The target is an IrrE N-terminal-like domain-containing protein from Bacillales, possibly just one domain of it. The binding site spanned a strand, its neighboring loops and several helices, and the starting binder was an 82-residue miniprotein.

Target sequence: MKKESLDLVVRELLERSGSLAKIKLENHFPGNRIAGGKYSMGTHTITLYMEEIMKQCQQLFSSADRFLDYFTVVFAHELGHAEDTELEELANYLDSCITEQERCLTALKIEENAWAFAEKLLPDMDKAFMQKIIYHSLKPYREQLQVEPA

Starting binder: NEEEEKRKRLLAKLARGNPRNFESGLPEPEPSPEAEEALNKMSVEELEELLEEVEKEYEKDPEIDIDVEDLYKMYLKRKAKQ

Computed backbone of the complex, before any changes:
Amino acid sequence: MKKESLDLVVRELLERSGSLAKIKLENHFPGNRIAGGKYSMGTHTITLYMEEIMKQCQQLFSSADRFLDYFTVVFAHELGHAEDTELEELANYLDSCITEQERCLTALKIEENAWAFAEKLLPDMDKAFMQKIIYHSLKPYREQLQVEPA
Amino acid sequence: NEEEEKRKRLLAKLARGNPRNFESGLPEPEPSPEAEEALNKMSVEELEELLEEVEKEYEKDPEIDIDVEDLYKMYLKRKAKQ
Repeated sequence: MKKESLDLVVRELLERSGSLAKIKLENHFPGNRIAGGKYSMGTHTITLYMEEIMKQCQQLFSSADRFLDYFTVVFAHELGHAEDTELEELANYLDSCITEQERCLTALKIEENAWAFAEKLLPDMDKAFMQKIIYHSLKPYREQLQVEPA
Repeated sequence: NEEEEKRKRLLAKLARGNPRNFESGLPEPEPSPEAEEALNKMSVEELEELLEEVEKEYEKDPEIDIDVEDLYKMYLKRKAKQ
């Protein structure tokens, strides 16, 4: 993995997005799950986890050949959260007393907003590559919403 | 009933994690059977106390992540002091 290539992507996307978010590159996510990136609203910070990004890339594409592209897509998605002017309202709505269906719809909206931003930020990205990542990211929410209660 | 609905809301809040963190990742691994069983057996009062403790941790560290395994450890630590 070339540090210079990662630094170039970070600089380019920060400039392109206009974001003032703080960017941290770490090796490992400190939990049990494979989280490639995290946006923390309280500190306006994006953290990218290199080992988890590699694992996700290998799981989805059976190879790490596209690691730099995958990193770029994950970072663009987190920038989508960081620059989403609706995020605070949507997050507060999640904390209110709402139904599980409303919660899932709201969580889906948060992710859809971030992906819409990421797609606009990366107009030259391989579309099949990006759509596969988006599909797997949104799948849990969409499947939950398709289950009808008895 | 009202208690069951309150219980469901508390469990959902606890399972969501830090409400100010937004992650990109693959599906979470399932929690251990012990952690899941313990959470499902907690009373509403125990869940409320756990949520209060969790919220204090978020105040201390706005970026902290607390998952179901972490909740189980906090619960066990709390029971050991009672």

Binder residues 21 to 25 formed a short strand that paired with the target's Gly36 to Tyr39. Nearby, acidic binder loop residues met the target's Lys24, Arg33 and Lys38, while the binder's first helix lay near the target's Leu94 and Asp95. All structures and binding changes here were predicted by computer, with nothing measured in the lab.

The first design, Phe22→Leu in the binder strand, lowered computed binding. Phenylalanine had rested among the target's Met41, His81, Leu87, Ala91 and Ile110. Leucine kept the backbone hydrogen bond to the target's Tyr39 but no longer reached Ala91. The smaller side chain probably filled this mostly hydrophobic pocket less well, and Phe22 stayed.

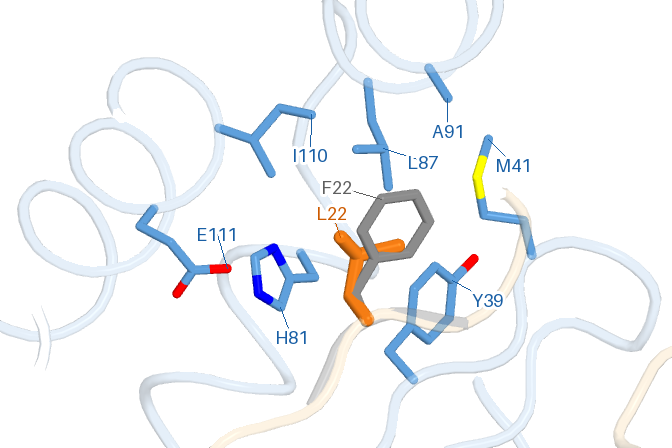
Phe22→Leu among the target's Met41, His81, Leu87, Ala91 and Ile110, with the old side chain gray, the new one orange and target residues blue. Here and below, any dashes link polar atoms that lie close in one sampled model; the text goes by what most predictions agree on, which may be fewer bonds.

With Glu23→Met, one position along, computed binding went up. Glutamate had formed a salt bridge with the target's Arg33 while lying against its Phe29, Ala35 and Lys38. Methionine gave up the salt bridge but touched all of these residues. Arginine and lysine have long hydrocarbon stems, so this patch may suit a nonpolar chain better than its charge suggests. This became the best design so far.

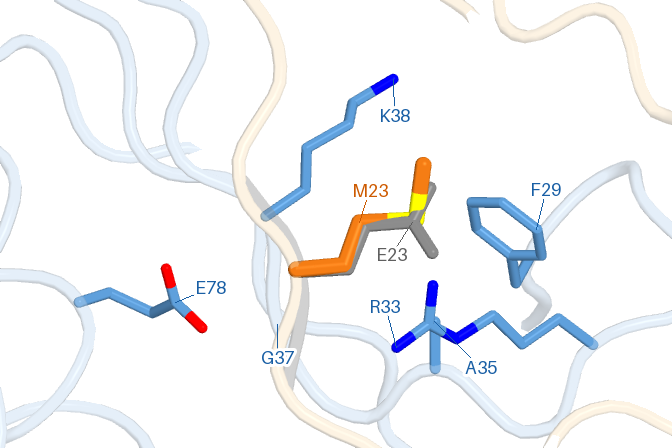
Glu23→Met beside the target's Phe29, Arg33, Ala35 and Lys38.

Asn21→Glu/Leu26→Ile/Pro62→Ile/Glu69→Val was predicted to be very damaging, and the model could not place the binder reliably. Asn21 had hydrogen-bonded to the target's Ser40, and Leu26 had lain against its Gln56 and Gln59. Pro62 and Glu69 had only grazed the target. No single replacement could be blamed, and none was kept.

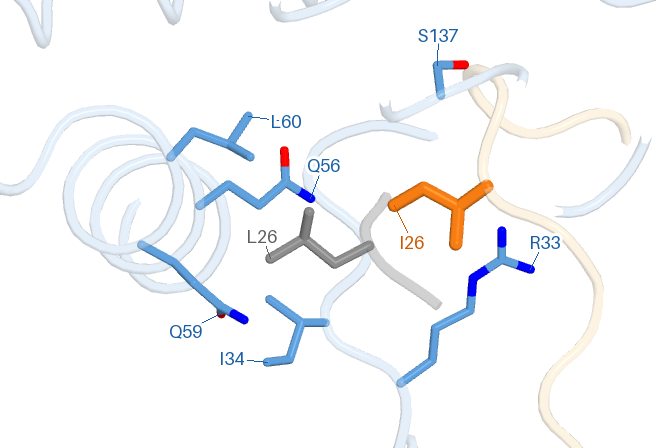
Leu26→Ile, overlaid on the earlier design's pose, near the target's Ile34, Gln56 and Gln59.

Gly25→Lys, at the end of the binder strand, was expected to hurt. Glycine had made only slight contact. Lysine reached the target's Ala35 but put a positive charge near its Arg33, and the binder's Met23 lost touch with that arginine. Repulsion may have outweighed the added contact in this setting, so glycine remained.

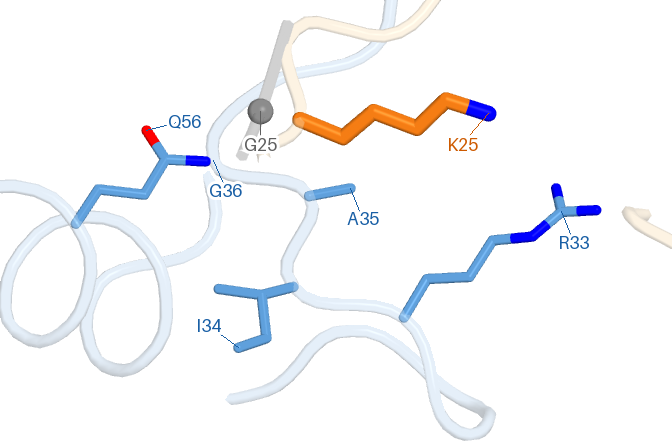
Gly25→Lys next to the target's Arg33, Ile34 and Ala35.

Pro29→Lys was predicted to be harmless, though no improvement. This binder loop proline had leaned on the target's Asn32, which lysine only brushed. That contact seemed to matter little, and the replacement was not adopted.

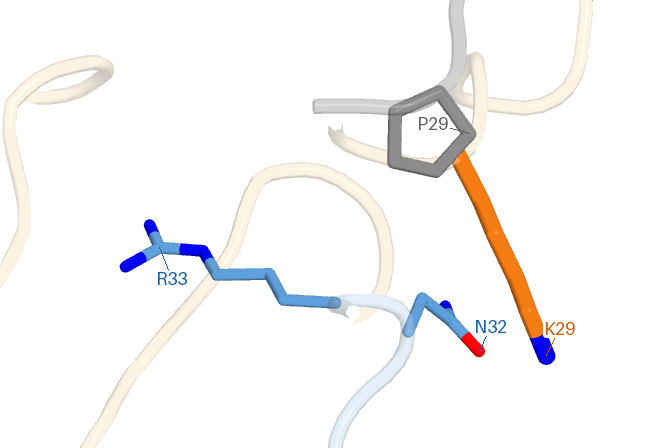
Pro29→Lys near the target's Asn32 and Arg33.

Computed binding fell steeply with Phe22→Ile/Gly25→Leu/Leu26→Phe/Glu63→Gly, which gave no dependable bound structure. The set removed the ring from the pocket and added bulk at binder positions 25 and 26. It also deleted the Glu63 side chain, which had formed a salt bridge with the target's Lys24 and a hydrogen bond with its Thr43. Any of these could have contributed, and all were discarded.

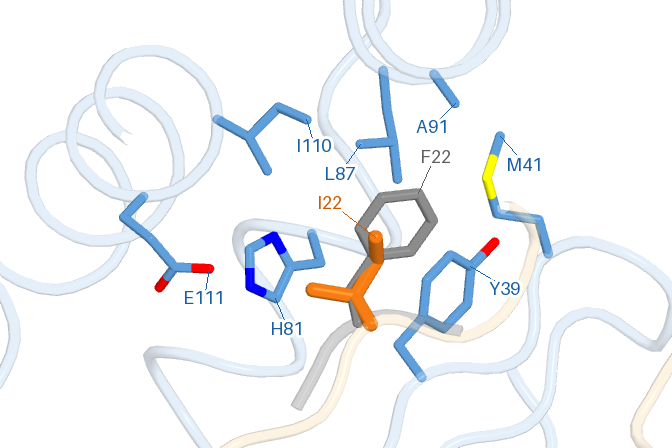
Phe22→Ile with the target's Met41, His81, Leu87 and Ile110.

Ala12→Gly, in the binder's first helix, left computed binding about the same. Both residues sat at the fringe of the interface, scarcely meeting the target's Arg103, so the methyl group apparently offered little. Alanine was retained.

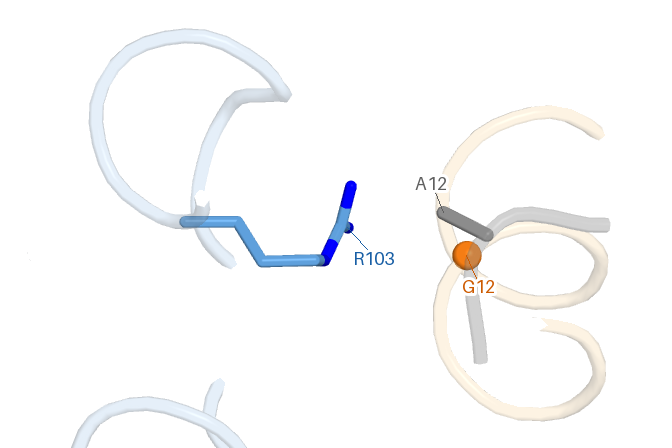
Ala12→Gly opposite the target's Arg103.

Ala12→Ser/Arg20→Trp/Glu63→Asn/Asp65→Glu was expected to hurt badly, and the binder's placement became uncertain. Arg20 had lain against the target's Met41, with a hydrogen bond between their backbones. Glu63 and Asp65 had paired with the target's Lys24 and Lys38, respectively. Disturbing that acidic loop was a plausible cause, but the effects could not be separated, and the set was dropped.

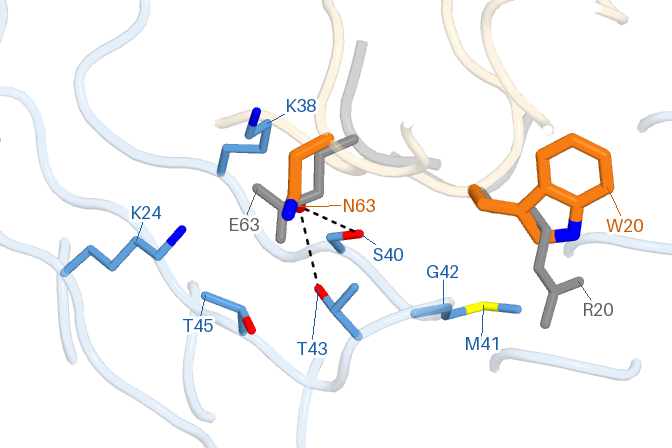
Glu63→Asn and Arg20→Trp near the target's Lys24, Lys38, Ser40, Met41 and Thr43.

Pro19→His, just ahead of the binder strand, was predicted to be harmful. Histidine made closer contact with the target's Asp95 than proline had, while the binder's Phe22 lost contact with the target's Ala91. Proline restricts the backbone and may have helped shape the loop leading into the pocket, so it stayed.

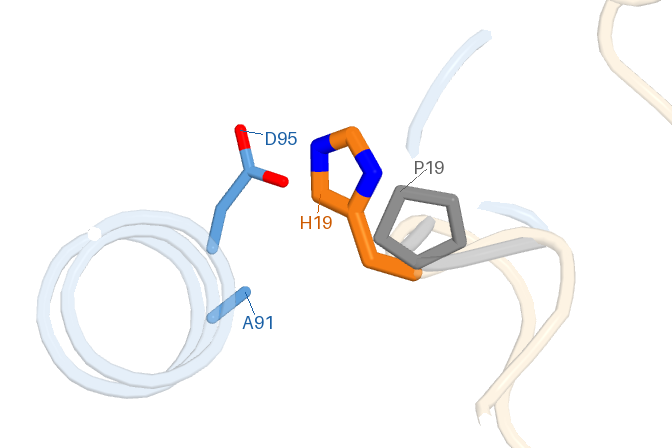
Pro19→His beside the target's Ala91 and Asp95.

Asn21→Arg sent computed binding down sharply and left no trustworthy model of the complex. Asparagine had rested on the target's Lys38 and hydrogen-bonded to its Ser40. A long, positively charged side chain next to that lysine was a likely problem, though there were no new contacts to confirm it. Arginine was not kept.

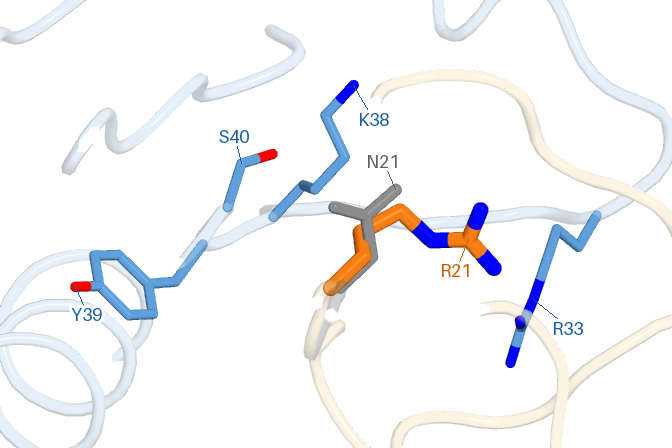
Asn21→Arg near the target's Lys38, Tyr39 and Ser40.

Glu63→Asp was predicted to be strongly damaging. Aspartate, shorter by one carbon, still touched the target's Ser40 and hydrogen-bonded to its Thr43. However, the salt bridge to the target's Lys24 and the backbone hydrogen bond to its Lys38 were gone, as was a hydrogen bond from the binder's Ser24 to the target's Gly37. The shorter acid seemed to seat this loop less securely here, and Glu63 was retained.

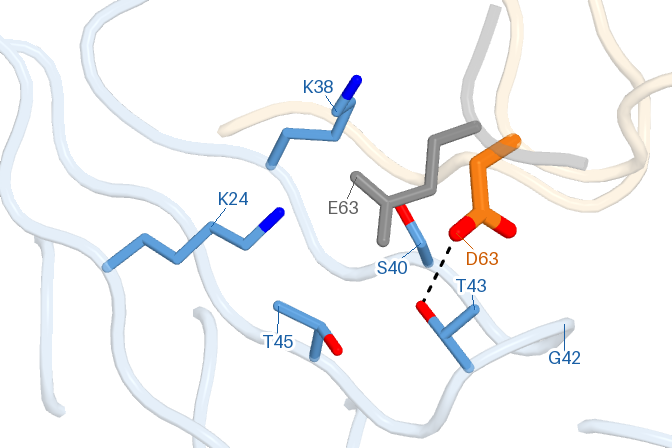
Glu63→Asp with the target's Lys24, Lys38, Ser40 and Thr43.

Arg16→Tyr/Met23→Leu/Glu28→Leu/Glu63→Asp was predicted to be tolerated, with no clear change. Tyr16 traded a salt bridge to the target's Asp95 for contact with its Leu94, Arg103 and Ala107, and the same binder helix gained contacts with the target's Ile98, Thr99 and Glu100. Leu23 held most of methionine's contacts, while Leu28 could not form glutamate's salt bridge to the target's Arg33.

Asp63 again missed the target's Lys24, but this time kept the backbone bond to its Lys38. That bond or the new helix contacts may have offset the cost of aspartate. The best design so far was unchanged.

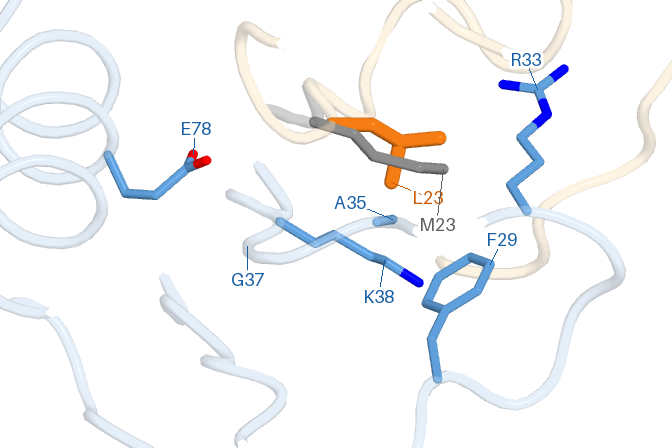
Met23→Leu against the target's Phe29, Arg33, Ala35 and Lys38.

Ala12→Glu made no real difference to computed binding, even though glutamate formed a new salt bridge with the target's Arg103. Charge pairs at the edge of an interface compete with water and often add little, which may explain the result. It was not carried forward.

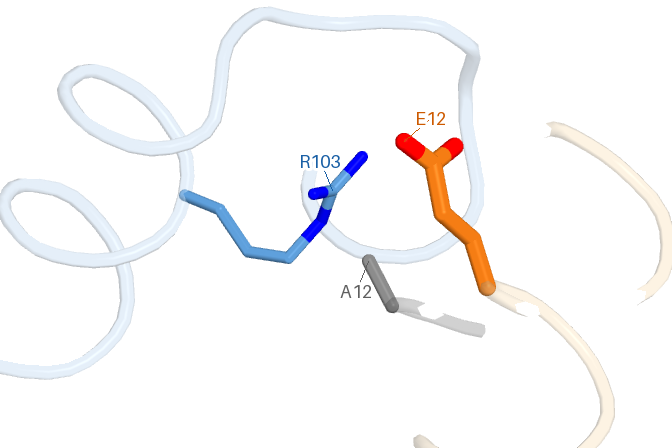
Ala12→Glu facing the target's Arg103.

Ser24→Phe, in the binder strand, was predicted to be advantageous. Serine had made side-chain hydrogen bonds to the target's Glu78 and the backbone of its Gly37. Phenylalanine gave those up but preserved the backbone bonds to Gly36, Gly37 and Glu78, and its ring settled among the target's Gln56, Tyr70, Val74, His77, Trp115 and Ile133. Filling this largely aromatic and hydrophobic pocket was apparently worth more than the hydroxyl's bonds. Carrying Met23 and Phe24, this became the best design so far.

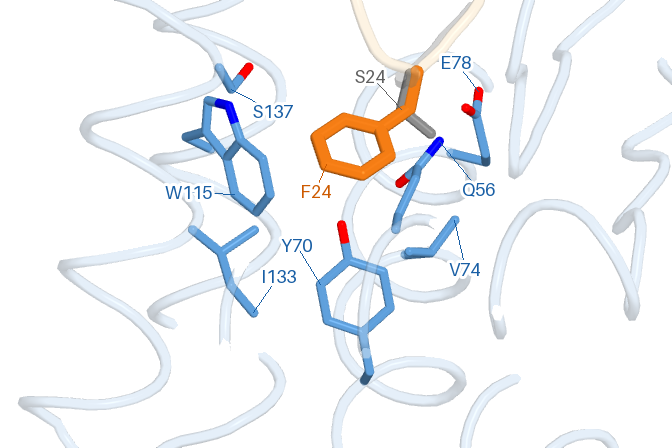
Ser24→Phe among the target's Gln56, Tyr70, Val74, Trp115 and Ile133.

Asp65→Arg, in the binder's acidic loop, was expected to hurt severely, and no reliable binding position emerged. Aspartate had touched the target's Phe29 and formed a salt bridge with its Lys38. Reversing the charge near that lysine and the target's Arg33 probably replaced attraction with repulsion, so Asp65 stayed.

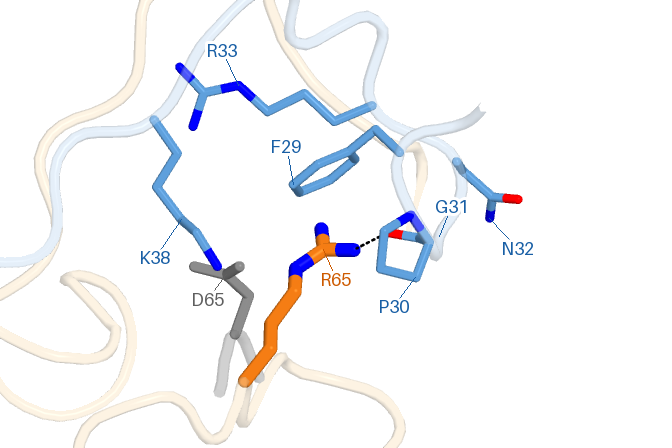
Asp65→Arg near the target's Phe29, Arg33 and Lys38.

Computed binding rose with Asn21→Leu/Gly25→Lys/Leu26→Val/Glu28→Asp. Leu21 exchanged a hydrogen bond to the target's Ser40 for close contact with Ser40 and Lys38. Val26 kept the backbone bond to the target's Ile34 and the contact with its Gln56, but let go of Gln59. Asp28 formed a salt bridge with the target's Arg33, which glutamate had merely touched in the best design so far. Elsewhere, the binder's Glu63 switched its salt bridge from the target's Lys24 to Lys38.

Lys25, predicted to be harmful alone earlier, lay against the target's Arg33 and Ala35, and the new acid pairing may have eased the repulsion. No replacement could be credited individually, and all were carried forward as the best design so far.

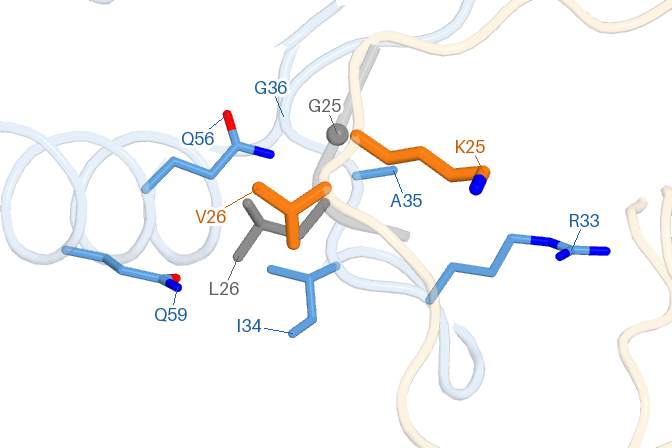
Leu26→Val and Gly25→Lys beside the target's Arg33, Ile34, Ala35 and Gln56.

Asp65→Glu lowered computed binding by a large margin. Aspartate had by then been paired with the target's Arg33, whereas glutamate lost that salt bridge and only skimmed the target's Phe29. The binder's Asp67 and Glu69 also lost contacts with the target's Asn32, suggesting that the longer side chain unsettled this whole stretch despite having the same charge. Aspartate was kept.

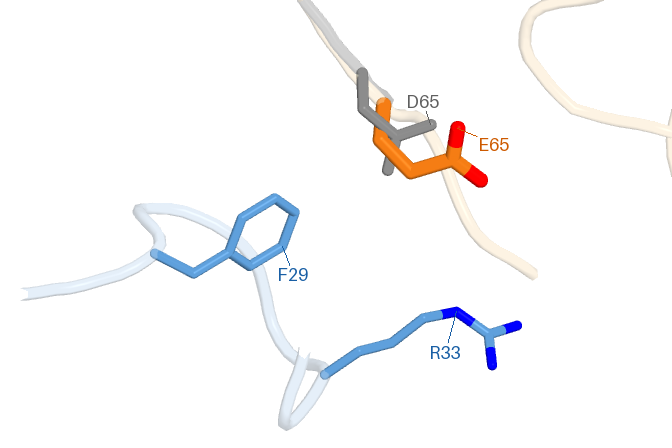
Asp65→Glu with the target's Phe29 and Arg33.

The best design overall was therefore Asn21→Leu/Glu23→Met/Ser24→Phe/Gly25→Lys/Leu26→Val/Glu28→Asp. Its predicted binding was far better than the starting binder's, and its interface was modelled with confidence.

Final binder: NEEEEKRKRLLAKLARGNPRLFMFKVPDPEPSPEAEEALNKMSVEELEELLEEVEKEYEKDPEIDIDVEDLYKMYLKRKAKQ

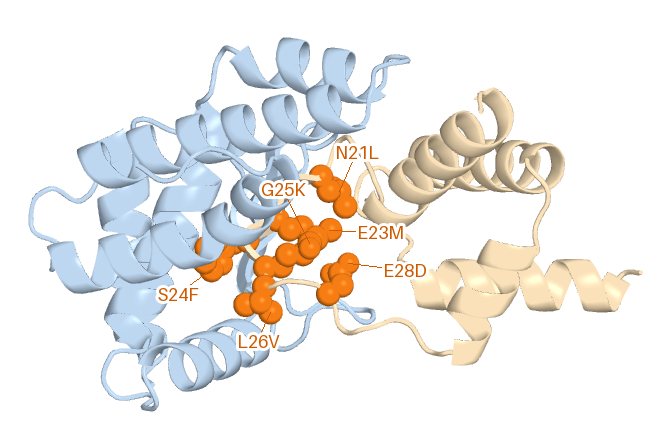
The whole final complex, with the target pale blue, the binder pale orange and the side chains that differ from the start as orange spheres.

For this target, the predictions favored a binder strand paired with the target's Gly36 to Tyr39, with phenylalanines at binder positions 22 and 24 filling the pockets on the helices and a nonpolar chain such as methionine between them. Leu21, Lys25, Val26 and Asp28 were favored only as a group. The target's Arg33 and Lys38 were best met by an acidic binder loop, with aspartate at 65 and preferably glutamate at 63. Binder positions 12 and 29 mattered little in the replacements tried.

The predictions argued against leucine at binder position 22, histidine in place of Pro19, arginine at 21 or 65, and lysine at 25 on its own. They also cautioned against assuming that aspartate and glutamate were interchangeable in the acidic loop.